# Reshaping a minibinder against a DUF892 family protein

The target is a DUF892 family protein from Pseudomonadota.

Target sequence: MIEPKLDPEVIHTQVDLLAAAIHIDRYVIDAMDRLEEEFAEIHSLTMQTFKQLSRNKHDLNDKVTSSKVVPGEDVKCNLEKITQYNEQMEKVANSPKERLQRLCACCDRSFAFYGNIIKSTDDEATKLAAQGLASDALDRIGILRQALGNECGCDNLDS

Starting binder: MSEEEKEELKEKARRLAIYVYMMIQDAENGKIPDLSKEEEVKELASLAGQIVKEVKELNVSSEEKREILIDKLKELLERIKQ

This is the structural model for those sequences.
Amino acid sequence: MIEPKLDPEVIHTQVDLLAAAIHIDRYVIDAMDRLEEEFAEIHSLTMQTFKQLSRNKHDLNDKVTSSKVVPGEDVKCNLEKITQYNEQMEKVANSPKERLQRLCACCDRSFAFYGNIIKSTDDEATKLAAQGLASDALDRIGILRQALGNECGCDNLDS
Amino acid sequence: MSEEEKEELKEKARRLAIYVYMMIQDAENGKIPDLSKEEEVKELASLAGQIVKEVKELNVSSEEKREILIDKLKELLERIKQ
């Protein structure tokens, strides 16, 4: 199954961007909830890194639950394809470490999506929103990469 | 340093980190970063721009340049994130 990507061209307004971000963030929160349940099975995950992930999830959940944004139809259709892919990947038998790797890759793609909008948008409000979202994604990527590499000293991401 | 100045510095560091990571992703995808069009990166030019310029001037293959650039930008990103 080929992983679908979020299409920057469906993002016309700040509202579209925030709706896409909320959709991505709900998936991220659910994935982080699952990782928290599997903490003892992830050998590379220290207690310090676990606490960082838990705080990041809490802050993200607060942002998502306080949002009242509703996406336009083009954005909704694109997000449904991504949701279907993510649901299929969660059904595949994976180790907790593989799920952590997949979550980190998801956050990398999210950052790339926000970065493309930063480069391409002519709307200042949309640009500022994308910068904030990119910053949040980057912070999360940093914590996830620390979780992947702390215990074994290996790079678990293909790069 | 006032609290206002501390917050402004943190915001500049966040913006720098975003652009550095965008450069890392571009390089990982086989692209050479081009920041000449971004006015926001003028404050970054003393660090990230120097790295790009120095790597471009190396007498090595394009693949070696890309690998060196990624390593140097990751080091810069870690310094910014401190």

All structures and outcomes here are computed predictions, and none has been tested experimentally.

## 1. What do E28K and K81L do?

Predicted binding is much weaker. Neither binder position, in helices 1 and 3 respectively, holds a steady target contact beforehand, and the variant cannot be placed reliably. Contacts leave the drop unexplained.

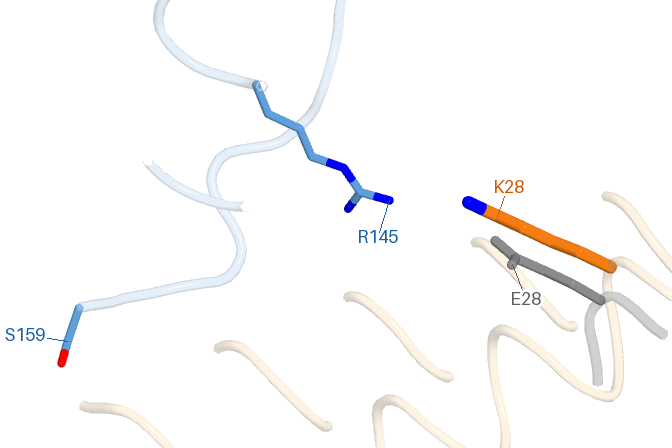
E28K near target Arg145 and Ser159, with the old side chain gray, the new one orange and target residues blue. These views use one predicted model apiece and draw its polar contacts as dashes; the text counts only contacts that most of the models share.

## 2. How does R15Q with Y21D fare?

The calculation strongly disfavors this helix 1 pair. Binder Arg15 only grazes the target, but Tyr21 hydrogen-bonds to target Asp108 and Arg145 and rests against Phe111, Leu138 and Ile141. A short, charged aspartate probably suits that largely hydrophobic patch poorly, though the variant yields no dependable pose.

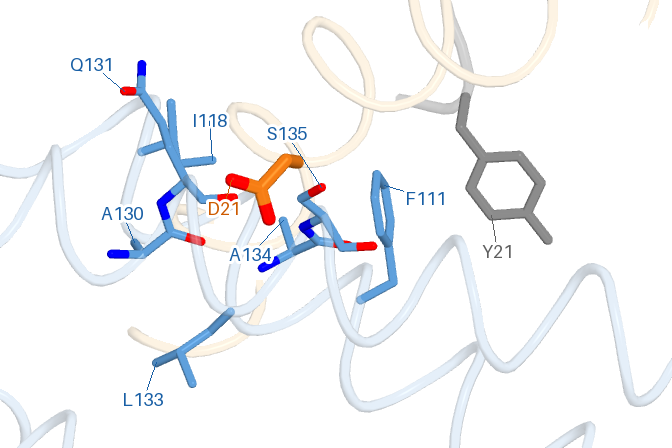
Y21D laid onto the earlier design's pose, with target residues including Phe111, Gln131 and Ala134.

## 3. What about A17N, Y21Q and E28R?

Again, predicted binding is far weaker. All three lie in helix 1, where Ala17 brushes target Leu138 and Glu28 has no steady partner. Losing the Tyr21 ring is a plausible cause, but the binding position is too uncertain to tell.

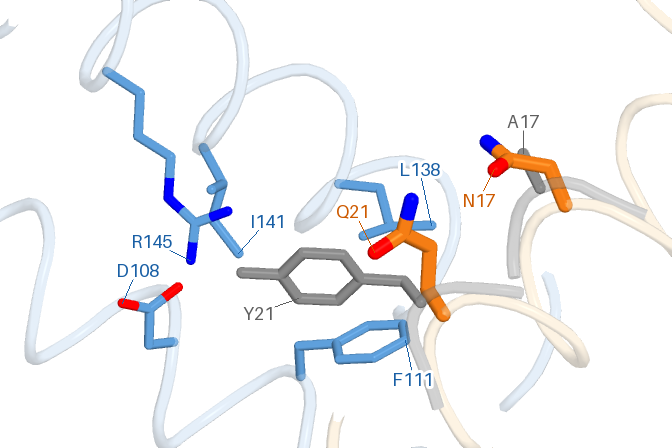
Y21Q and A17N with target Asp108, Phe111, Leu138 and Arg145.

## 4. Where do L9K, E38M and E40D lead?

Predicted binding is stronger, and this variant becomes the current lead. In a binder loop, Met38 gives up the glutamate's salt bridge to target Lys127, while the shorter Asp40 trades a hydrogen bond to Gln131 for a faint touch. Position 9, in helix 1, has no steady contact either way. This doesn't explain the gain, but suggests both loop bonds are dispensable.

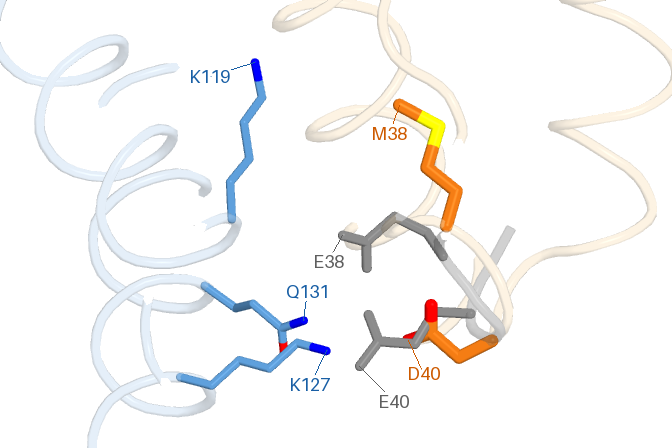
E40D and E38M with target Lys119, Lys127 and Gln131.

## 5. What follows from Y21Q and K74R?

The pair is disfavored relative to the current lead. Gln21 still meets target Phe111 and Leu138, but loses Ile141 and both of the tyrosine's hydrogen bonds. In helix 3, Arg74 puts positive charge near target Arg145, where lysine had no steady contact. Either replacement could contribute.

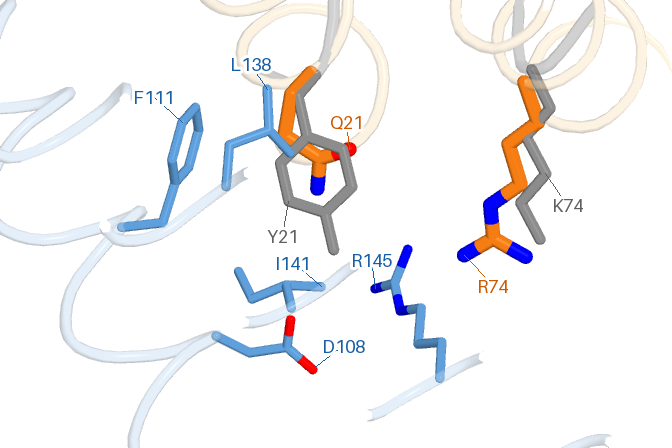
Y21Q and K74R with target Asp108, Phe111, Ile141 and Arg145.

## 6. How does Y21Q fare alongside E28R?

Binding is predicted to be much weaker. Gln21 again lacks the bonds to target Asp108 and Arg145. Binder position 28 swaps one like-charge neighbor for another: glutamate lies near Asp108, arginine near Arg145.

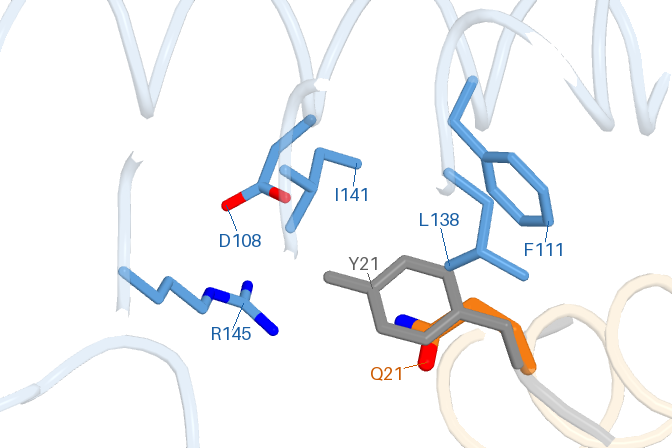
Y21Q with target Asp108, Phe111, Leu138 and Arg145.

## 7. What happens with A17N and Y21Q?

This combination is heavily disfavored. Asn17 grazes target Leu138 as alanine did, and Gln21 sheds the same bonds as before. A new salt bridge from binder Lys37 to target Asp122 apparently cannot compensate. Asparagine's poor fit in helices may add to the cost.

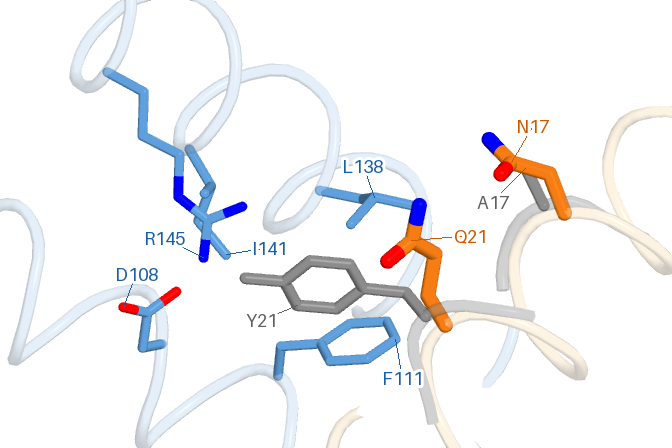
Y21Q and A17N with target Phe111, Leu138 and Ile141.

## 8. What comes of Y21Q, K37V and K74R?

Predicted binding is weaker. The changes at binder positions 21 and 74 repeat those of variant 5. In the loop, the long Lys37 side chain lies against target Lys119, which the stubby valine hardly reaches.

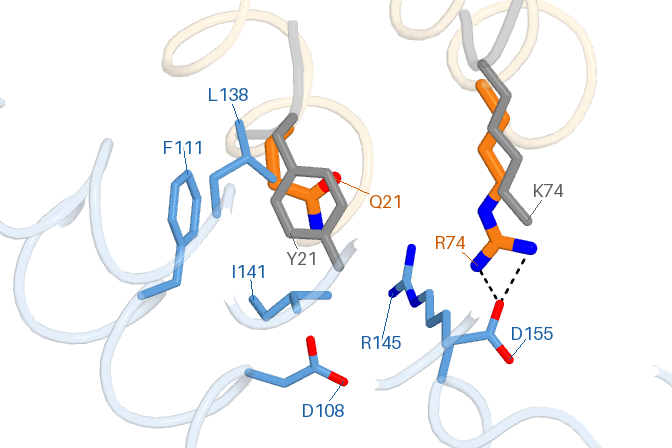
Y21Q and K74R with target Asp108, Arg145 and Asp155.

## 9. How do I18V and E28R change things?

The calculation favors them, and both enter the current lead. In helix 1, the smaller Val18 lets go of target Gln131 but keeps Phe111, Ala134 and Ser135. Arg28 removes a negative charge near target Asp108 and pairs with Asp155, despite neighboring Arg145.

Binder Arg14 also gains a hydrogen bond to target Ser135 and salt bridges to Asp136 and Asp139. Better charge matching may explain the gain, though neither replacement is tested alone.

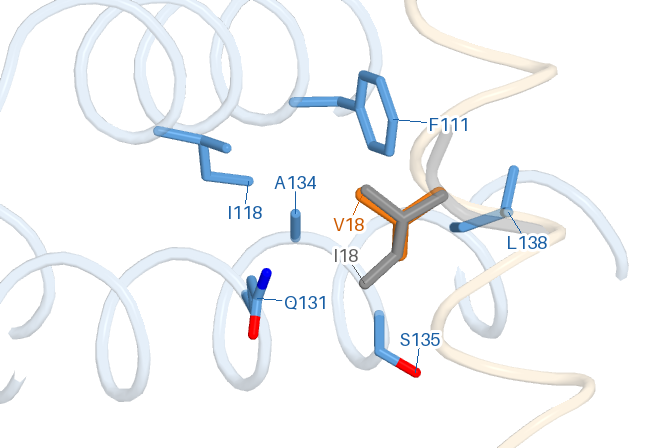
I18V with target Phe111, Gln131, Ala134 and Ser135.

## 10. What is the effect of L16E and K74R?

Predicted binding strengthens, so both are carried forward. Position 16, in helix 1, has no steady target contact before or after. Arg74 loses the lysine's salt bridge to target Asp155 and approaches Arg145, which looks unhelpful. However, binder Arg28 now pairs with target Asp108 and presses against Asp158, so the benefit may be indirect.

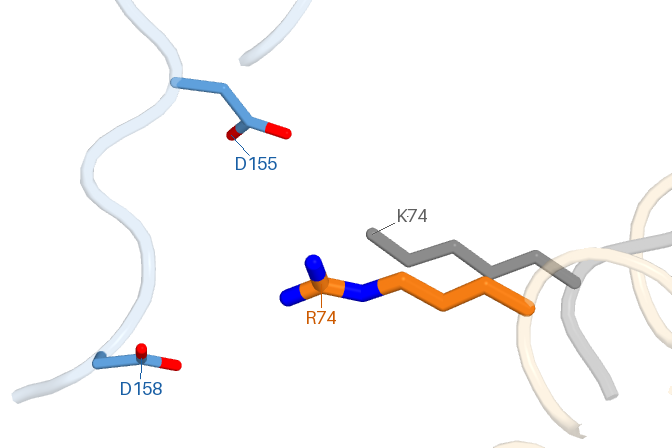
K74R with target Asp155 and Asp158.

## 11. How do Y21Q and K37V compare with the current lead?

They give weaker predicted binding. Gln21 loses the tyrosine's hydrogen bonds, while Val37 touches target Lys119 but cannot bond to its backbone as lysine does. Binder Gln25 and Arg28 also lose bonds to target Asp108, suggesting that the tyrosine helps position its neighbors.

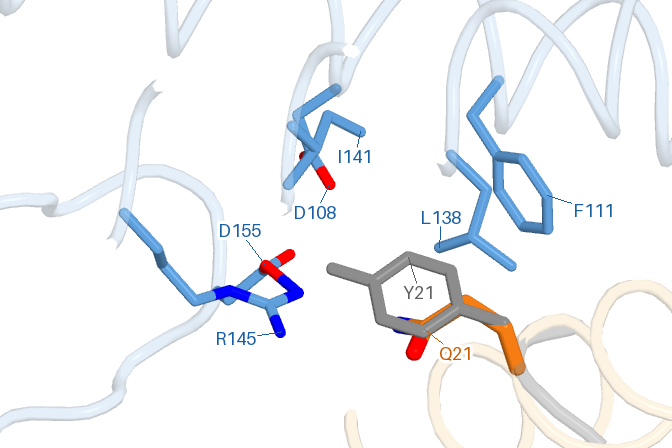
Y21Q with target Asp108, Phe111, Ile141 and Arg145.

## 12. What do R14G, R28I and D40Q bring?

Predicted binding falls sharply, and the binder shifts on the target. Gly14 forfeits the salt bridges to target Asp136 and Asp139, and Ile28 those to Asp108 and Asp158. Gln40 adds hydrogen bonds to target Glu124 and Gln131, seemingly too little to offset losing both arginines.

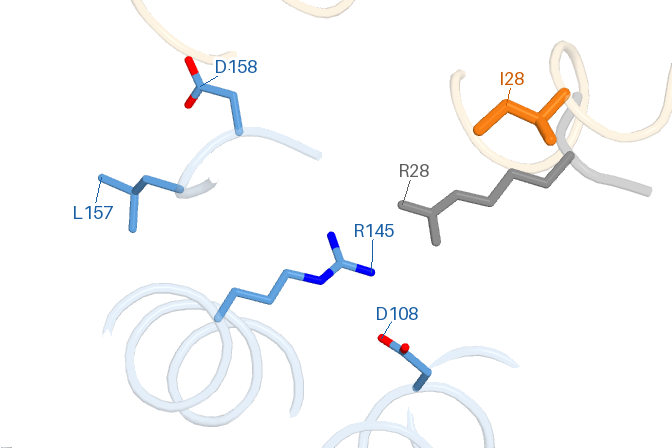
R28I with target Asp108, Arg145 and Asp158.

## 13. What happens with Y21F and D26N?

The calculation strongly disfavors this helix 1 pair. Phe21 keeps the ring's hydrophobic contacts but has no hydroxyl for target Asp108 and Arg145. Neutral Asn26 loses the salt bridge to target Lys119, and binder Gln25 and Arg28 loosen their hold on Asp108. Polar bonds appear to matter, though the two effects cannot be separated.

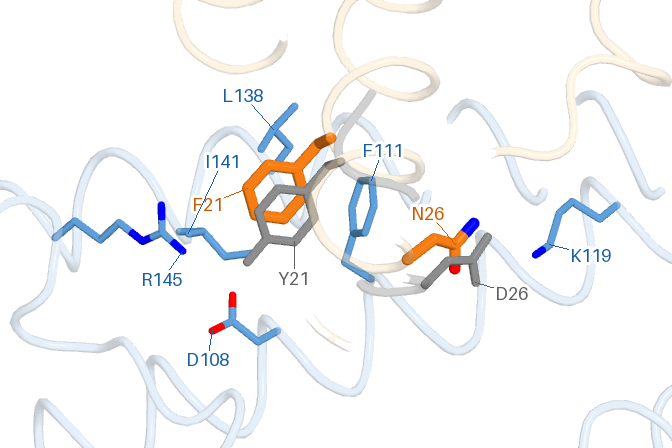
Y21F and D26N with target Asp108, Lys119 and Arg145.

## 14. How about A17P, Q25L and K37G?

Computed binding is weaker. In helix 1, Leu25 still covers target Phe111 and Ala112 but cannot make glutamine's hydrogen bonds to Asp108. Gly37 abandons target Lys119. Pro17 skims Leu138 as alanine did, but may strain the binder's helix.

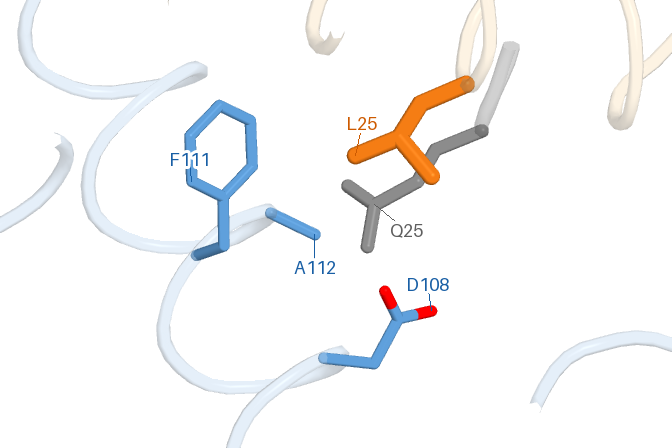
Q25L with target Asp108, Phe111 and Ala112.

## 15. What results from Y21Q, V41S and K56R?

This variant is disfavored. Binder positions 41, in a loop, and 56, in helix 2, have no steady target contacts in either form, making Gln21 the likeliest cause. It picks up target Leu157 but loses Ile141, Asp108 and Arg145, while Gln25 and Arg28 again lose their bonds to Asp108.

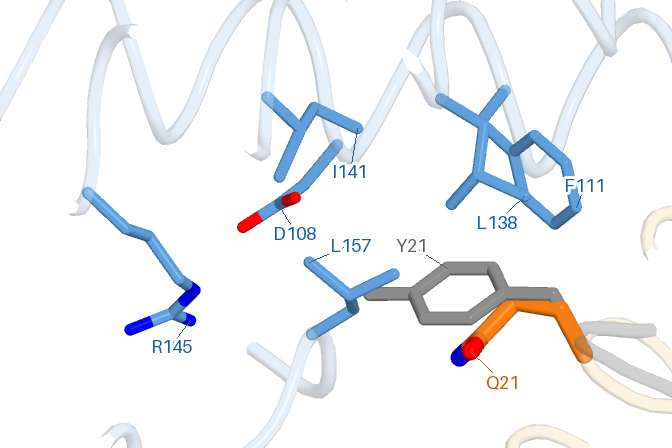
Y21Q with target Asp108, Phe111, Arg145 and Leu157.

## 16. What do R14Q, A17E and R74K do together?

Predicted binding is far weaker, with no trustworthy pose. Gln14 removes the charge that pairs with target Asp136 and Asp139, and Glu17 adds negative charge beside hydrophobic Leu138. Both look more suspect than restoring the binder's original Lys74.

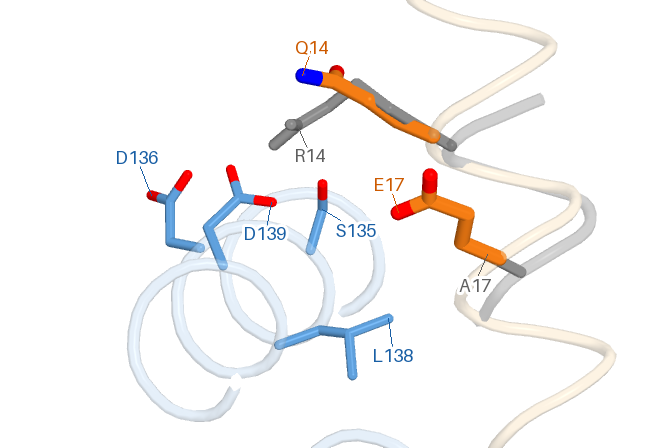
R14Q and A17E with target Ser135, Asp136, Leu138 and Asp139.

## 17. How do V18A, M22V and D40E fare?

They are strongly disfavored, and the binding position becomes uncertain. In the current lead, Val18 and Met22 both meet target Phe111, with Met22 extending across Gly115, Ile118 and Lys119. Shrinking both probably hollows out the interface. Asp40 only brushes target Gln131, so lengthening it seems less important.

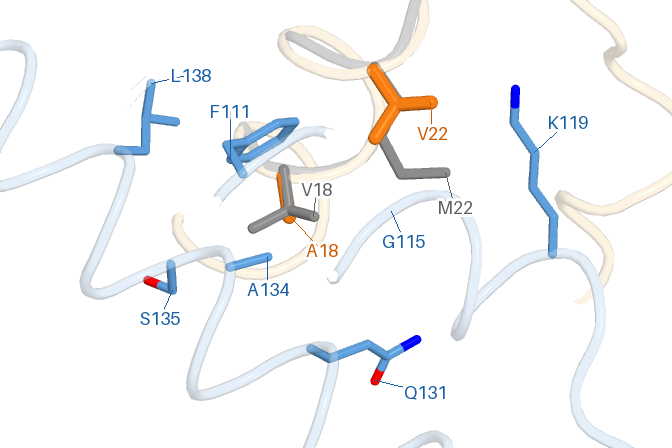
V18A and M22V laid onto the earlier design's pose, with target Phe111, Gly115, Lys119 and Ala134.

## What does this target want from a binder?

The best design is variant 10, carrying L9K, L16E, I18V, E28R, E38M, E40D and K74R. Its predicted binding is much stronger than the starting design's, and its interface is modelled with confidence.

Final binder: MSEEEKEEKKEKARREAVYVYMMIQDARNGKIPDLSKMEDVKELASLAGQIVKEVKELNVSSEEKREILIDKLRELLERIKQ

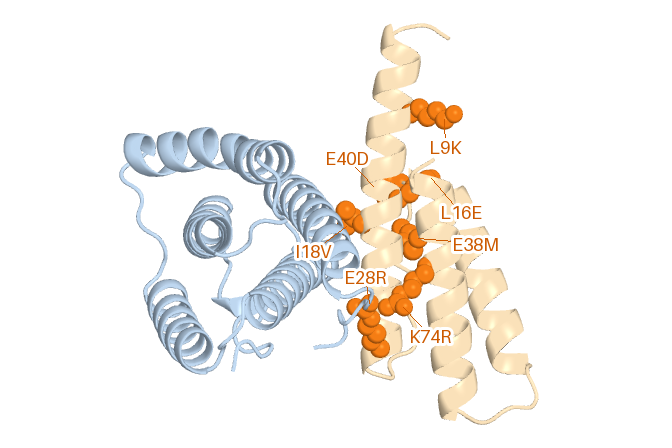
The final complex, with the target pale blue, the binder pale orange and side chains that differ from the start as orange spheres.

The predictions favor a binder whose first helix surrounds target Phe111 with nonpolar side chains: valine at 18, methionine at 22 and tyrosine at 21. Tyrosine offers both a ring for Leu138 and Ile141 and a hydroxyl for Asp108 and Arg145. Every variant replacing it is disfavored, although each carries other replacements too.

Around that core, the calculations prefer matched polar partners. Binder Arg14 faces target Asp136 and Asp139, and Arg28 faces Asp108 and Asp158. Binder Gln25 bonds to target Asp108 and Tyr19 to Gln131, while Asp26 and Lys37 hold Lys119.

The predictions argue against shrinking positions 18 and 22 together, removing those charges or hydrogen-bonding groups, and putting asparagine, glutamate or proline at 17. Because replacements always come in groups, these preferences remain inferences.